Scientist: How does an antibody grip a helical surface where acidic and basic side chains sit side by side among small hydrophobic patches? A charge that suits one residue may repel its neighbor. That is the problem posed by this Hpt domain-containing protein from Nisaea.

The target sequence is: MTDGDLRQAFLALRDEFLEICRGRIGVIERNWSEITSGSDDAKNPEALEFVKREAHTIAGTSGTYGYADVSKSAKELEVLCIRLMDQGVSDMDDAQKEELAAAVTSLLEESTRMFADPEIGTVPF

The starting antibody Fv is: VH: QVQLVQSGAEVKKPGASVKVSCKAFGYTFTSYLIHWVRQAPGQGLEWVGWIDPKRGYTRYAQKFQGRVTMTRDTSISTAYMELSRLRSDDTAVYYCARQDLRWIYPYFDYWGQGTMVTVSS VL: DIQMTQSPSSVSASVGDRVTIACQASQSISNVLNWYQQRPGKAPQLLIYKASTLHSGVPSRFSGSGSGTDFTLTINSLQPEDFATYYCQQLFLLPATFGGGTKLEIK

Structure prediction before any mutation:
Amino acid sequence: MTDGDLRQAFLALRDEFLEICRGRIGVIERNWSEITSGSDDAKNPEALEFVKREAHTIAGTSGTYGYADVSKSAKELEVLCIRLMDQGVSDMDDAQKEELAAAVTSLLEESTRMFADPEIGTVPF
Amino acid sequence: QVQLVQSGAEVKKPGASVKVSCKAFGYTFTSYLIHWVRQAPGQGLEWVGWIDPKRGYTRYAQKFQGRVTMTRDTSISTAYMELSRLRSDDTAVYYCARQDLRWIYPYFDYWGQGTMVTVSS
Amino acid sequence: DIQMTQSPSSVSASVGDRVTIACQASQSISNVLNWYQQRPGKAPQLLIYKASTLHSGVPSRFSGSGSGTDFTLTINSLQPEDFATYYCQQLFLLPATFGGGTKLEIK
């Protein structure tokens, strides 16, 4: 197997990652929108659990393809979700809601940059 | 109110360069990509490239690679597009347009008013 | 590069008419298809994004549909201000590409 063959296999996996990741970011957007709409705080724990789970997976997989800023933003969001869930999501104050919004927005911005130009990642071959 | 304001019309000779500016008002400049799109007289829209104002990253359409340079100055919320080695078929209106980075699905919600660049001998 | 084929290139219609404009991508772009309106001498303005979502302030007589490769813009009950050129745009993959435009003229 040549270096050119390894590169093409890696790029194929990267492209699959990008397609799946677009769906994961979509889950985060939808669940965050439910939290920010604010009309049913009883659903916040479930919505935050979806955000946490997707952020965890994005953090791990995006780093593999050299998307360090996406991975960092996703990890920070995951950690924040864990902290908020430990305290009880219905008890979020305005500062915590702003913190969550900032972390989600950071991940959305980095992910949108990644989709706008997949070449900002690193190909190891 | 959101607004993109571009520099005025330019008349250039073949072989010269032109630098068009696009100043942003009413929003967080570094949260949006700035795209450049041109339109030759009576023709459709053609994408030139984009710049990420926060990071300075750029991507150009292949046709312009090596002739276009996009820059920005975040202290005055202004993006720039410079096109070199001009030829008559570069005659067009050049638009800047923004794309919100806080949304996964891309679109250009606000455009500058356009800058006419005329290349004639 | 993803080619965007837009039809018709022009249409002549009267106020009150229904007009449909088609846009076809050379490969699937999911729903990452936008529509812009350009009045003469003006910059384009966003009408519809995500194939079918109206941008803020766009009248409900505009609608969009489609996914994958085939998309349509429909204008119900045409108004005098709707006489303009319409462009579809994909931003699914770089380079961003536009349809060739459809000029809507008054009959």

Colleague: Structures and outcomes alike come from a prediction model, with nothing measured in a lab. Numbering runs sequentially along each chain, not by an antibody scheme. Antibody residues are called heavy or light, and each mutant is compared with the working design, the best so far.

Scientist: What does heavy L101V do in CDR-H3?

Colleague: The modelled interface deteriorates sharply. Heavy L101 lies against target E109, T112 and R113, with backbone hydrogen bonds to E109 and T112. With valine, no reliable complex is predicted. Valine is shorter and branches next to the backbone, so it may fit this stretch of helix poorly.

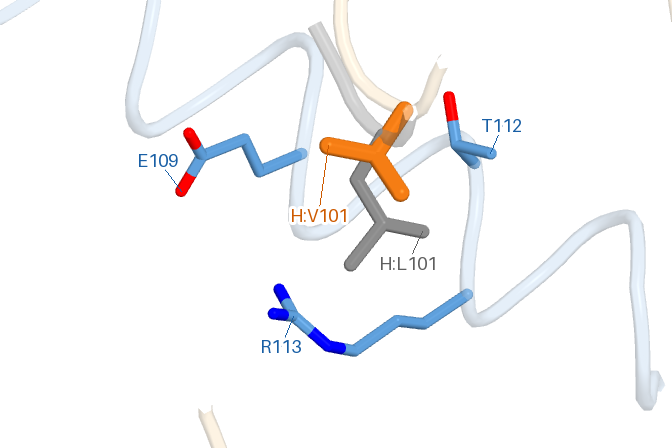
Heavy L101V, with the old side chain in gray, the new in orange, and target E109, T112 and R113 in blue. Throughout, dashed lines are the polar contacts of just the one model drawn; the text goes by what most predictions agree on, which may be fewer bonds.

Scientist: And heavy D52E with heavy D100G?

Colleague: That mutant badly underperforms in silico. Heavy D52, in CDR-H2, forms a salt bridge with target R113, while heavy D100 in CDR-H3 only grazes target T112. Afterwards the antibody's placement is uncertain. Glutamate keeps the charge but may overshoot its partner, and glycine may loosen the loop. Either could be responsible.

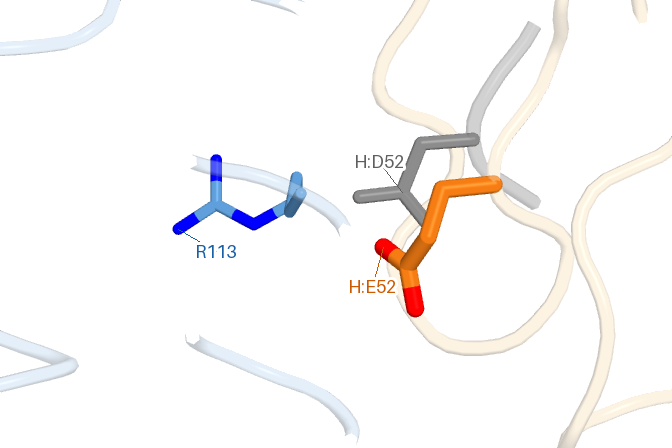
Heavy D52E beside target R113.

Scientist: What about heavy D52Q with light F92E?

Colleague: The calculation strongly disfavors it, and gives no dependable arrangement. Glutamine removes the charge that pairs with target R113. Light F92, in CDR-L3, just brushes target R22, and whatever attraction a glutamate might offer there does not rescue the pair.

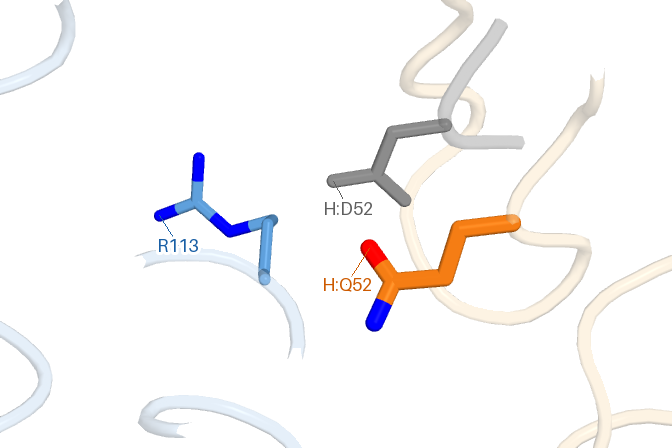
Heavy D52Q near target R113.

Scientist: Suppose CDR-H2 takes heavy K54N and heavy R55H.

Colleague: The modelled interface deteriorates greatly. Both original residues put positive charge near target R113, but heavy R55 also forms salt bridges with target D69 and E110. The mutant has no clear docking position. Histidine is shorter and mostly neutral, so losing those bridges may cost more than easing the repulsion saves.

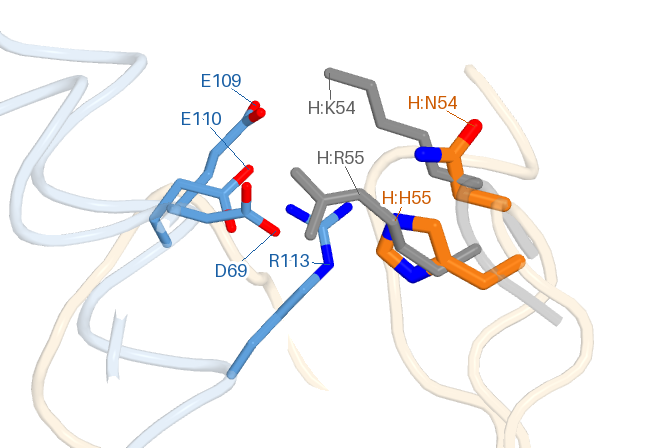
Heavy R55H and K54N with target D69, E109, E110 and R113.

Scientist: How do heavy W50R and heavy R102L fare?

Colleague: They underperform in silico by a wide margin. Heavy W50 in CDR-H2 covers target A116 and D117, and heavy R102 in CDR-H3 lies along target T105 and E109. The new contacts cannot be trusted. One change gives up a broad aromatic face and the other a long basic side chain beside an acid, and their effects cannot be separated.

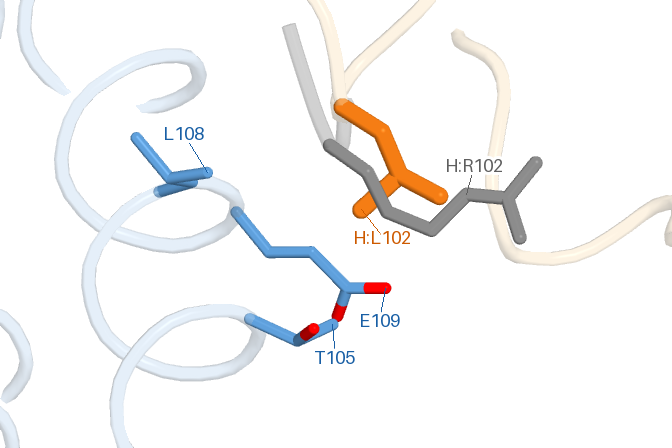
Heavy R102L with target T105, L108 and E109.

Scientist: What happens with heavy R55Y and heavy R102E?

Colleague: They are heavily disfavored by the calculation, with no convincing complex. Tyrosine cannot replace the salt bridges to target D69 and E110, and glutamate would bring a negative charge toward target E109. Both plausibly suit this acidic region poorly.

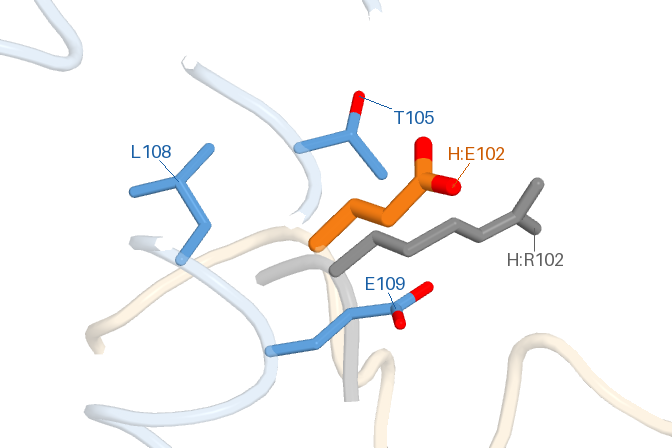
Heavy R102E alongside target T105, L108 and E109.

Scientist: And heavy W103P with light L94A?

Colleague: The modelled interface deteriorates, though a complex is still predicted. Proline keeps the backbone hydrogen bond that heavy W103 makes to target T112. Heavy I104 shifts its backbone hydrogen bond and some packing from target E29 to R22, which light V32 now also meets. In CDR-L3, light L94 rests on target A116, whereas alanine only skims A116 and P118. That thinner contact or proline's rigidity could explain the decline.

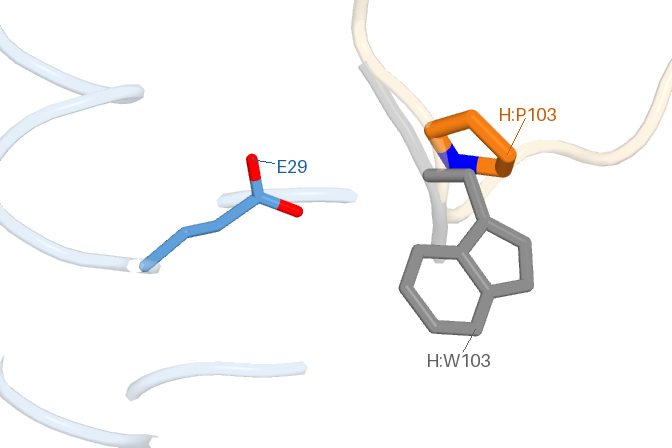
Heavy W103P with target E29.

Scientist: What about heavy R55D with heavy R102K?

Colleague: It underperforms severely in silico, and its placement is unresolved. Aspartate would face target D69 and E110 with a like charge where arginine makes salt bridges. That seems the likelier cause, but lysine at heavy 102 is not tested alone, so it cannot be assumed harmless.

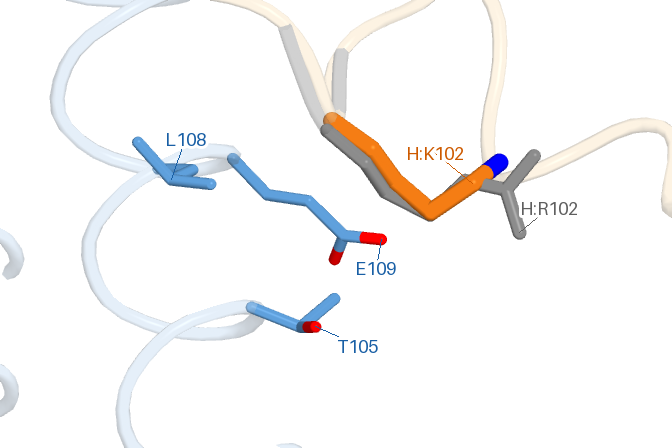
Heavy R102K near target T105, L108 and E109.

Scientist: What does heavy W103S do?

Colleague: The modelled interface improves, and this becomes the working design. Serine retains the backbone hydrogen bond to target T112, which needs no indole ring. Heavy I104 gives up its contacts with target E29 and gains a backbone hydrogen bond to R22. A similar shift occurs in the proline mutant, so it cannot by itself explain the gain. Perhaps a small residue without proline's constraint lets the loop settle better.

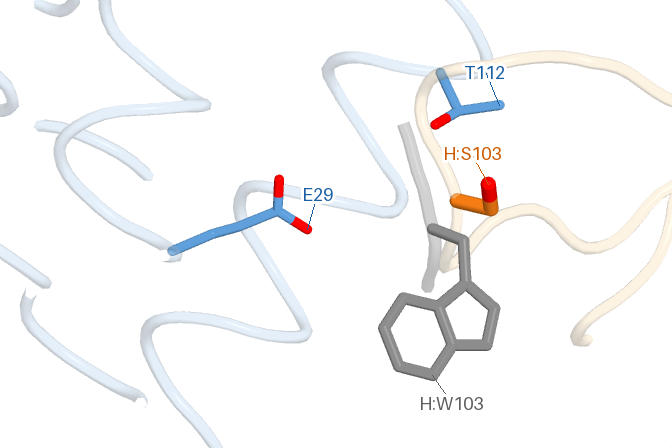
Heavy W103S with target E29 and T112.

Scientist: On that background, how does heavy P106R fare?

Colleague: The calculation strongly disfavors it. Heavy P106, in CDR-H3, hardly reaches target R22, yet arginine leaves no credible docking. The proline may shape the loop, or the new positive charge may repel R22.

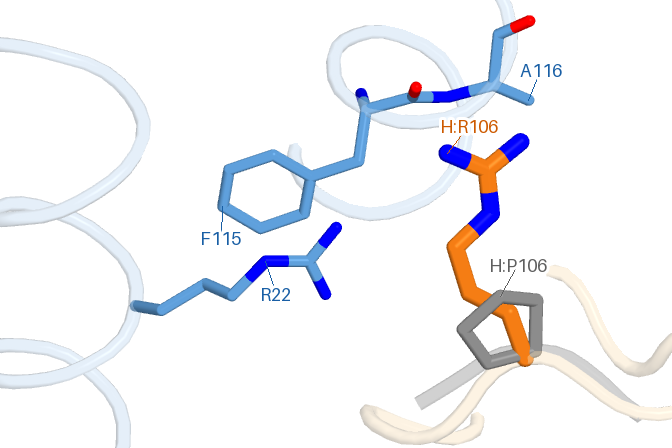
Heavy P106R laid onto the earlier design's pose, with target R22, F115 and A116.

Scientist: And heavy T30K with heavy L101F?

Colleague: The modelled interface deteriorates steeply, and its geometry becomes uncertain. Heavy T30, in CDR-H1, sits at the edge of target R113, where lysine would add a like charge. Phenylalanine may be too bulky for leucine's place against target E109, T112 and R113.

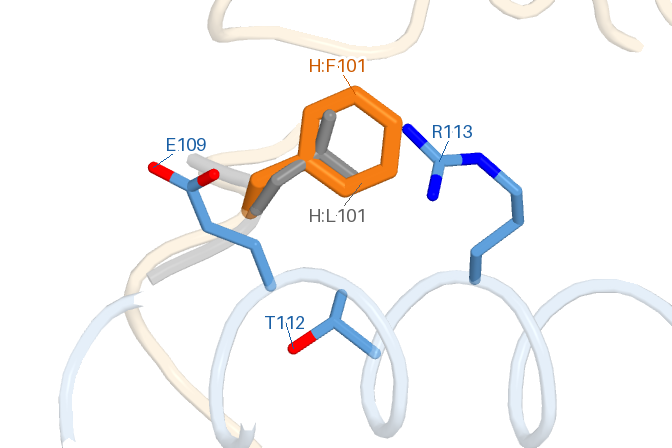
Heavy L101F with target E109, T112 and R113.

Scientist: What if heavy D52E is paired with heavy Y105Q?

Colleague: That falls far behind in silico, with no trustworthy complex. Heavy D52 pairs with target R113, while heavy Y105 in CDR-H3 has only a glancing contact with target R22. Both mutants carrying D52E fare badly, which suggests that the acid's length matters, though neither isolates it.

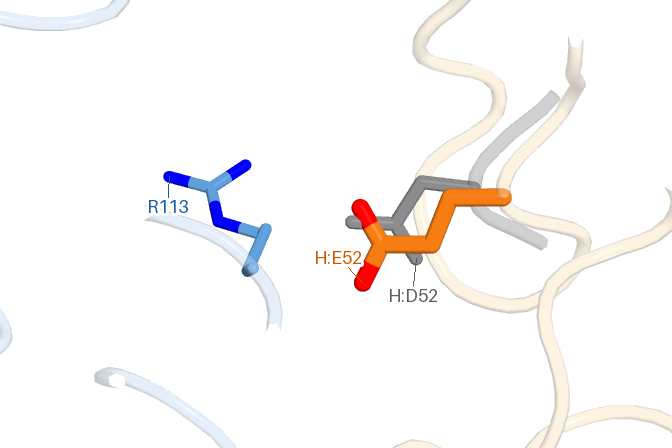
Heavy D52E shown with target R113.

Scientist: How about heavy L101Q with light L94I?

Colleague: It is strongly disfavored by the calculation, and the chains find no definite fit. Glutamine puts a polar amide where leucine presumably meets the nonpolar parts of target E109, T112 and R113. Light L94 only grazes target A116 in the working design, but its change may contribute too.

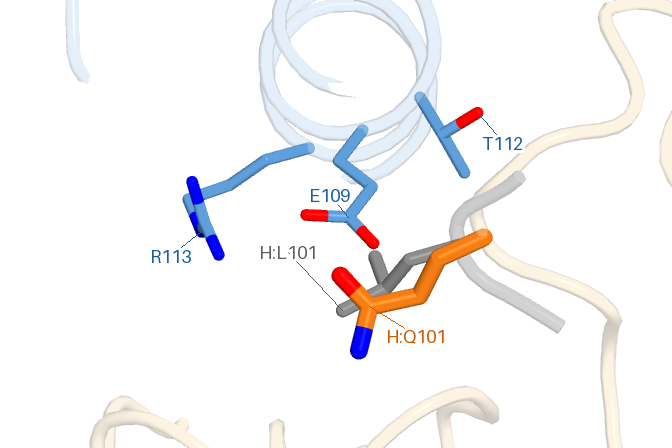
Heavy L101Q beside target E109, T112 and R113.

Scientist: What do heavy Y57R and light V32Y do?

Colleague: Together they outperform the working design in silico, and both are carried forward. In CDR-H2, heavy Y57 scarcely meets target I120, whereas arginine lies against it and forms a salt bridge with target D117. In CDR-L1, tyrosine turns valine's marginal contact with target R22 into packing and a hydrogen bond, while heavy I104 loses its backbone bond to R22. Each new side chain seems to combine reach with a suitable polar tip, but neither can take sole credit.

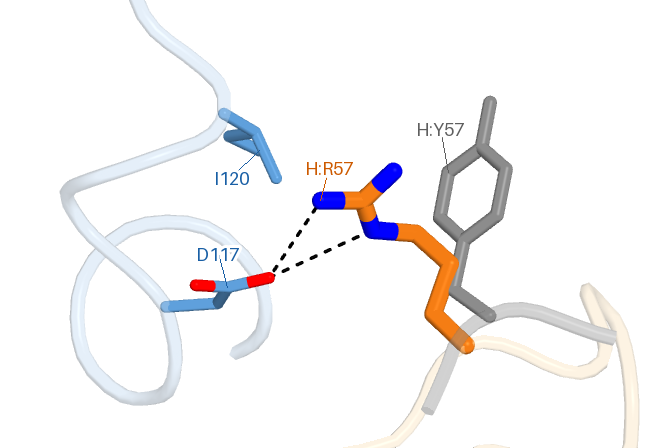
Heavy Y57R with target D117 and I120.

Scientist: And heavy R57Y with heavy L101P?

Colleague: The modelled interface deteriorates drastically, leaving no reliable placement. Restoring tyrosine removes the charge that pairs with target D117. Proline at heavy 101 lacks leucine's reach and restricts a backbone that hydrogen-bonds to target T112, so both changes may hurt.

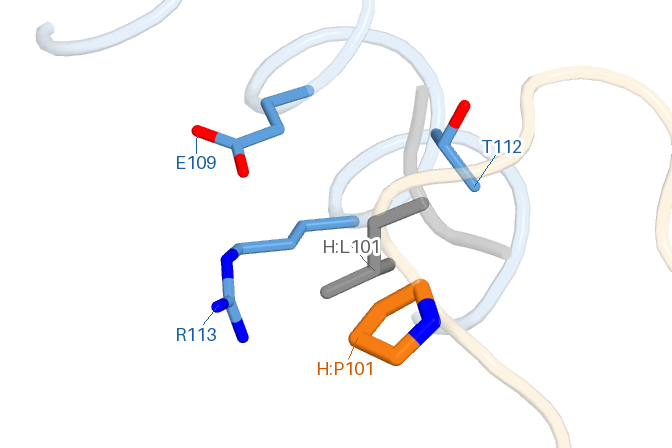
Heavy L101P near target E109, T112 and R113.

Scientist: What about heavy R55K with light L94P?

Colleague: The calculation favors this mutant, which becomes the working design. Lysine preserves the salt bridges to target D69 and E110 and still lies against the like-charged R113. Light P94 sits on target A116 and P118, where leucine only brushes A116. Light F92 gains packing and a backbone hydrogen bond with target R22, and heavy K54 is no longer close to target R113, although heavy I104 loses target F115. Proline may hold CDR-L3 in a useful shape, but the changes are not tested apart.

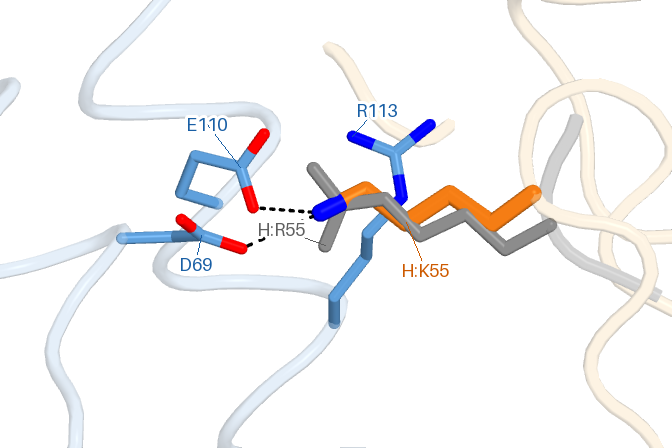
Heavy R55K with target D69, E110 and R113.

Scientist: How do heavy I104Y and light P94I fare?

Colleague: They greatly underperform in silico. Heavy I104 contacts target I25, and tyrosine extends that to G26 and E29. Meanwhile, isoleucine at light 94 loses target P118 and hardly reaches A116. Losing proline's fit may be costly, or the larger ring may strain CDR-H3. A wider footprint at one position does not guarantee a better interface.

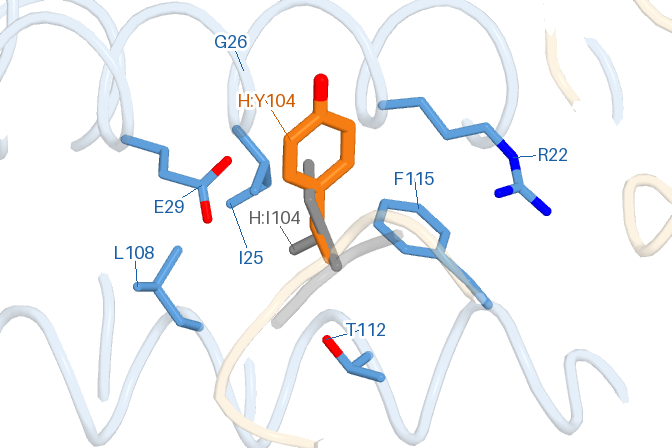
Heavy I104Y among target residues including R22, I25, G26 and E29.

Scientist: Which design ranks highest overall?

Colleague: The one carrying heavy R55K, Y57R and W103S with light V32Y and L94P. It far outperforms the start in silico, and its interface is predicted with confidence, though whether it really binds is unknown.

Its sequence is: VH: QVQLVQSGAEVKKPGASVKVSCKAFGYTFTSYLIHWVRQAPGQGLEWVGWIDPKKGRTRYAQKFQGRVTMTRDTSISTAYMELSRLRSDDTAVYYCARQDLRSIYPYFDYWGQGTMVTVSS VL: DIQMTQSPSSVSASVGDRVTIACQASQSISNYLNWYQQRPGKAPQLLIYKASTLHSGVPSRFSGSGSGTDFTLTINSLQPEDFATYYCQQLFLPPATFGGGTKLEIK

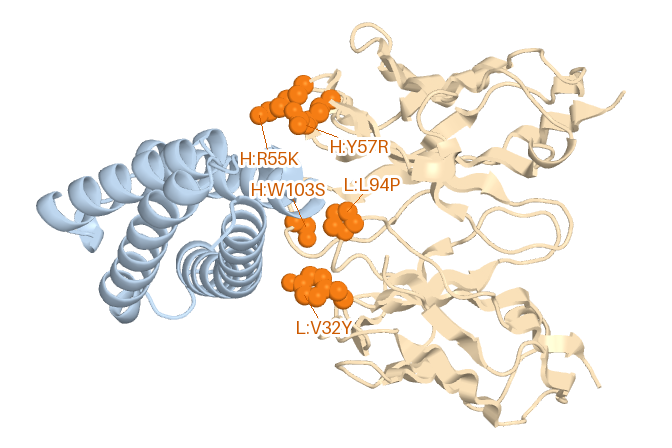
The whole final complex, with the target in pale blue, the antibody in pale orange, and side chains that differ from the start as orange spheres.

Scientist: So what does this target want from a binder?

Colleague: The predictions favor charges matched locally in CDR-H2: aspartate at heavy 52 for target R113, a long basic residue at heavy 55 for target D69 and E110, and arginine at heavy 59 for target D117. Heavy W50 supplies an aromatic face over target A116 and D117. Heavy R57 rests on target I120, though its salt bridge to D117 is absent from the final model.

In CDR-H3, they favor leucine at heavy 101 against the helix, arginine at heavy 102 along target T105 and E109, a small serine at heavy 103 with its backbone bond to target T112, and isoleucine at heavy 104 on target I25. Aromatic light Y32 and F92 engage target R22, and light P94 fits against target A116 and P118.

The clearest things to avoid are valine at heavy 101 and arginine at heavy 106, each disfavored alone. With less certainty, because the changes come in pairs, the predictions also argue against other replacements for heavy L101, lengthening or neutralizing heavy D52, and removing the positive charge at heavy 55.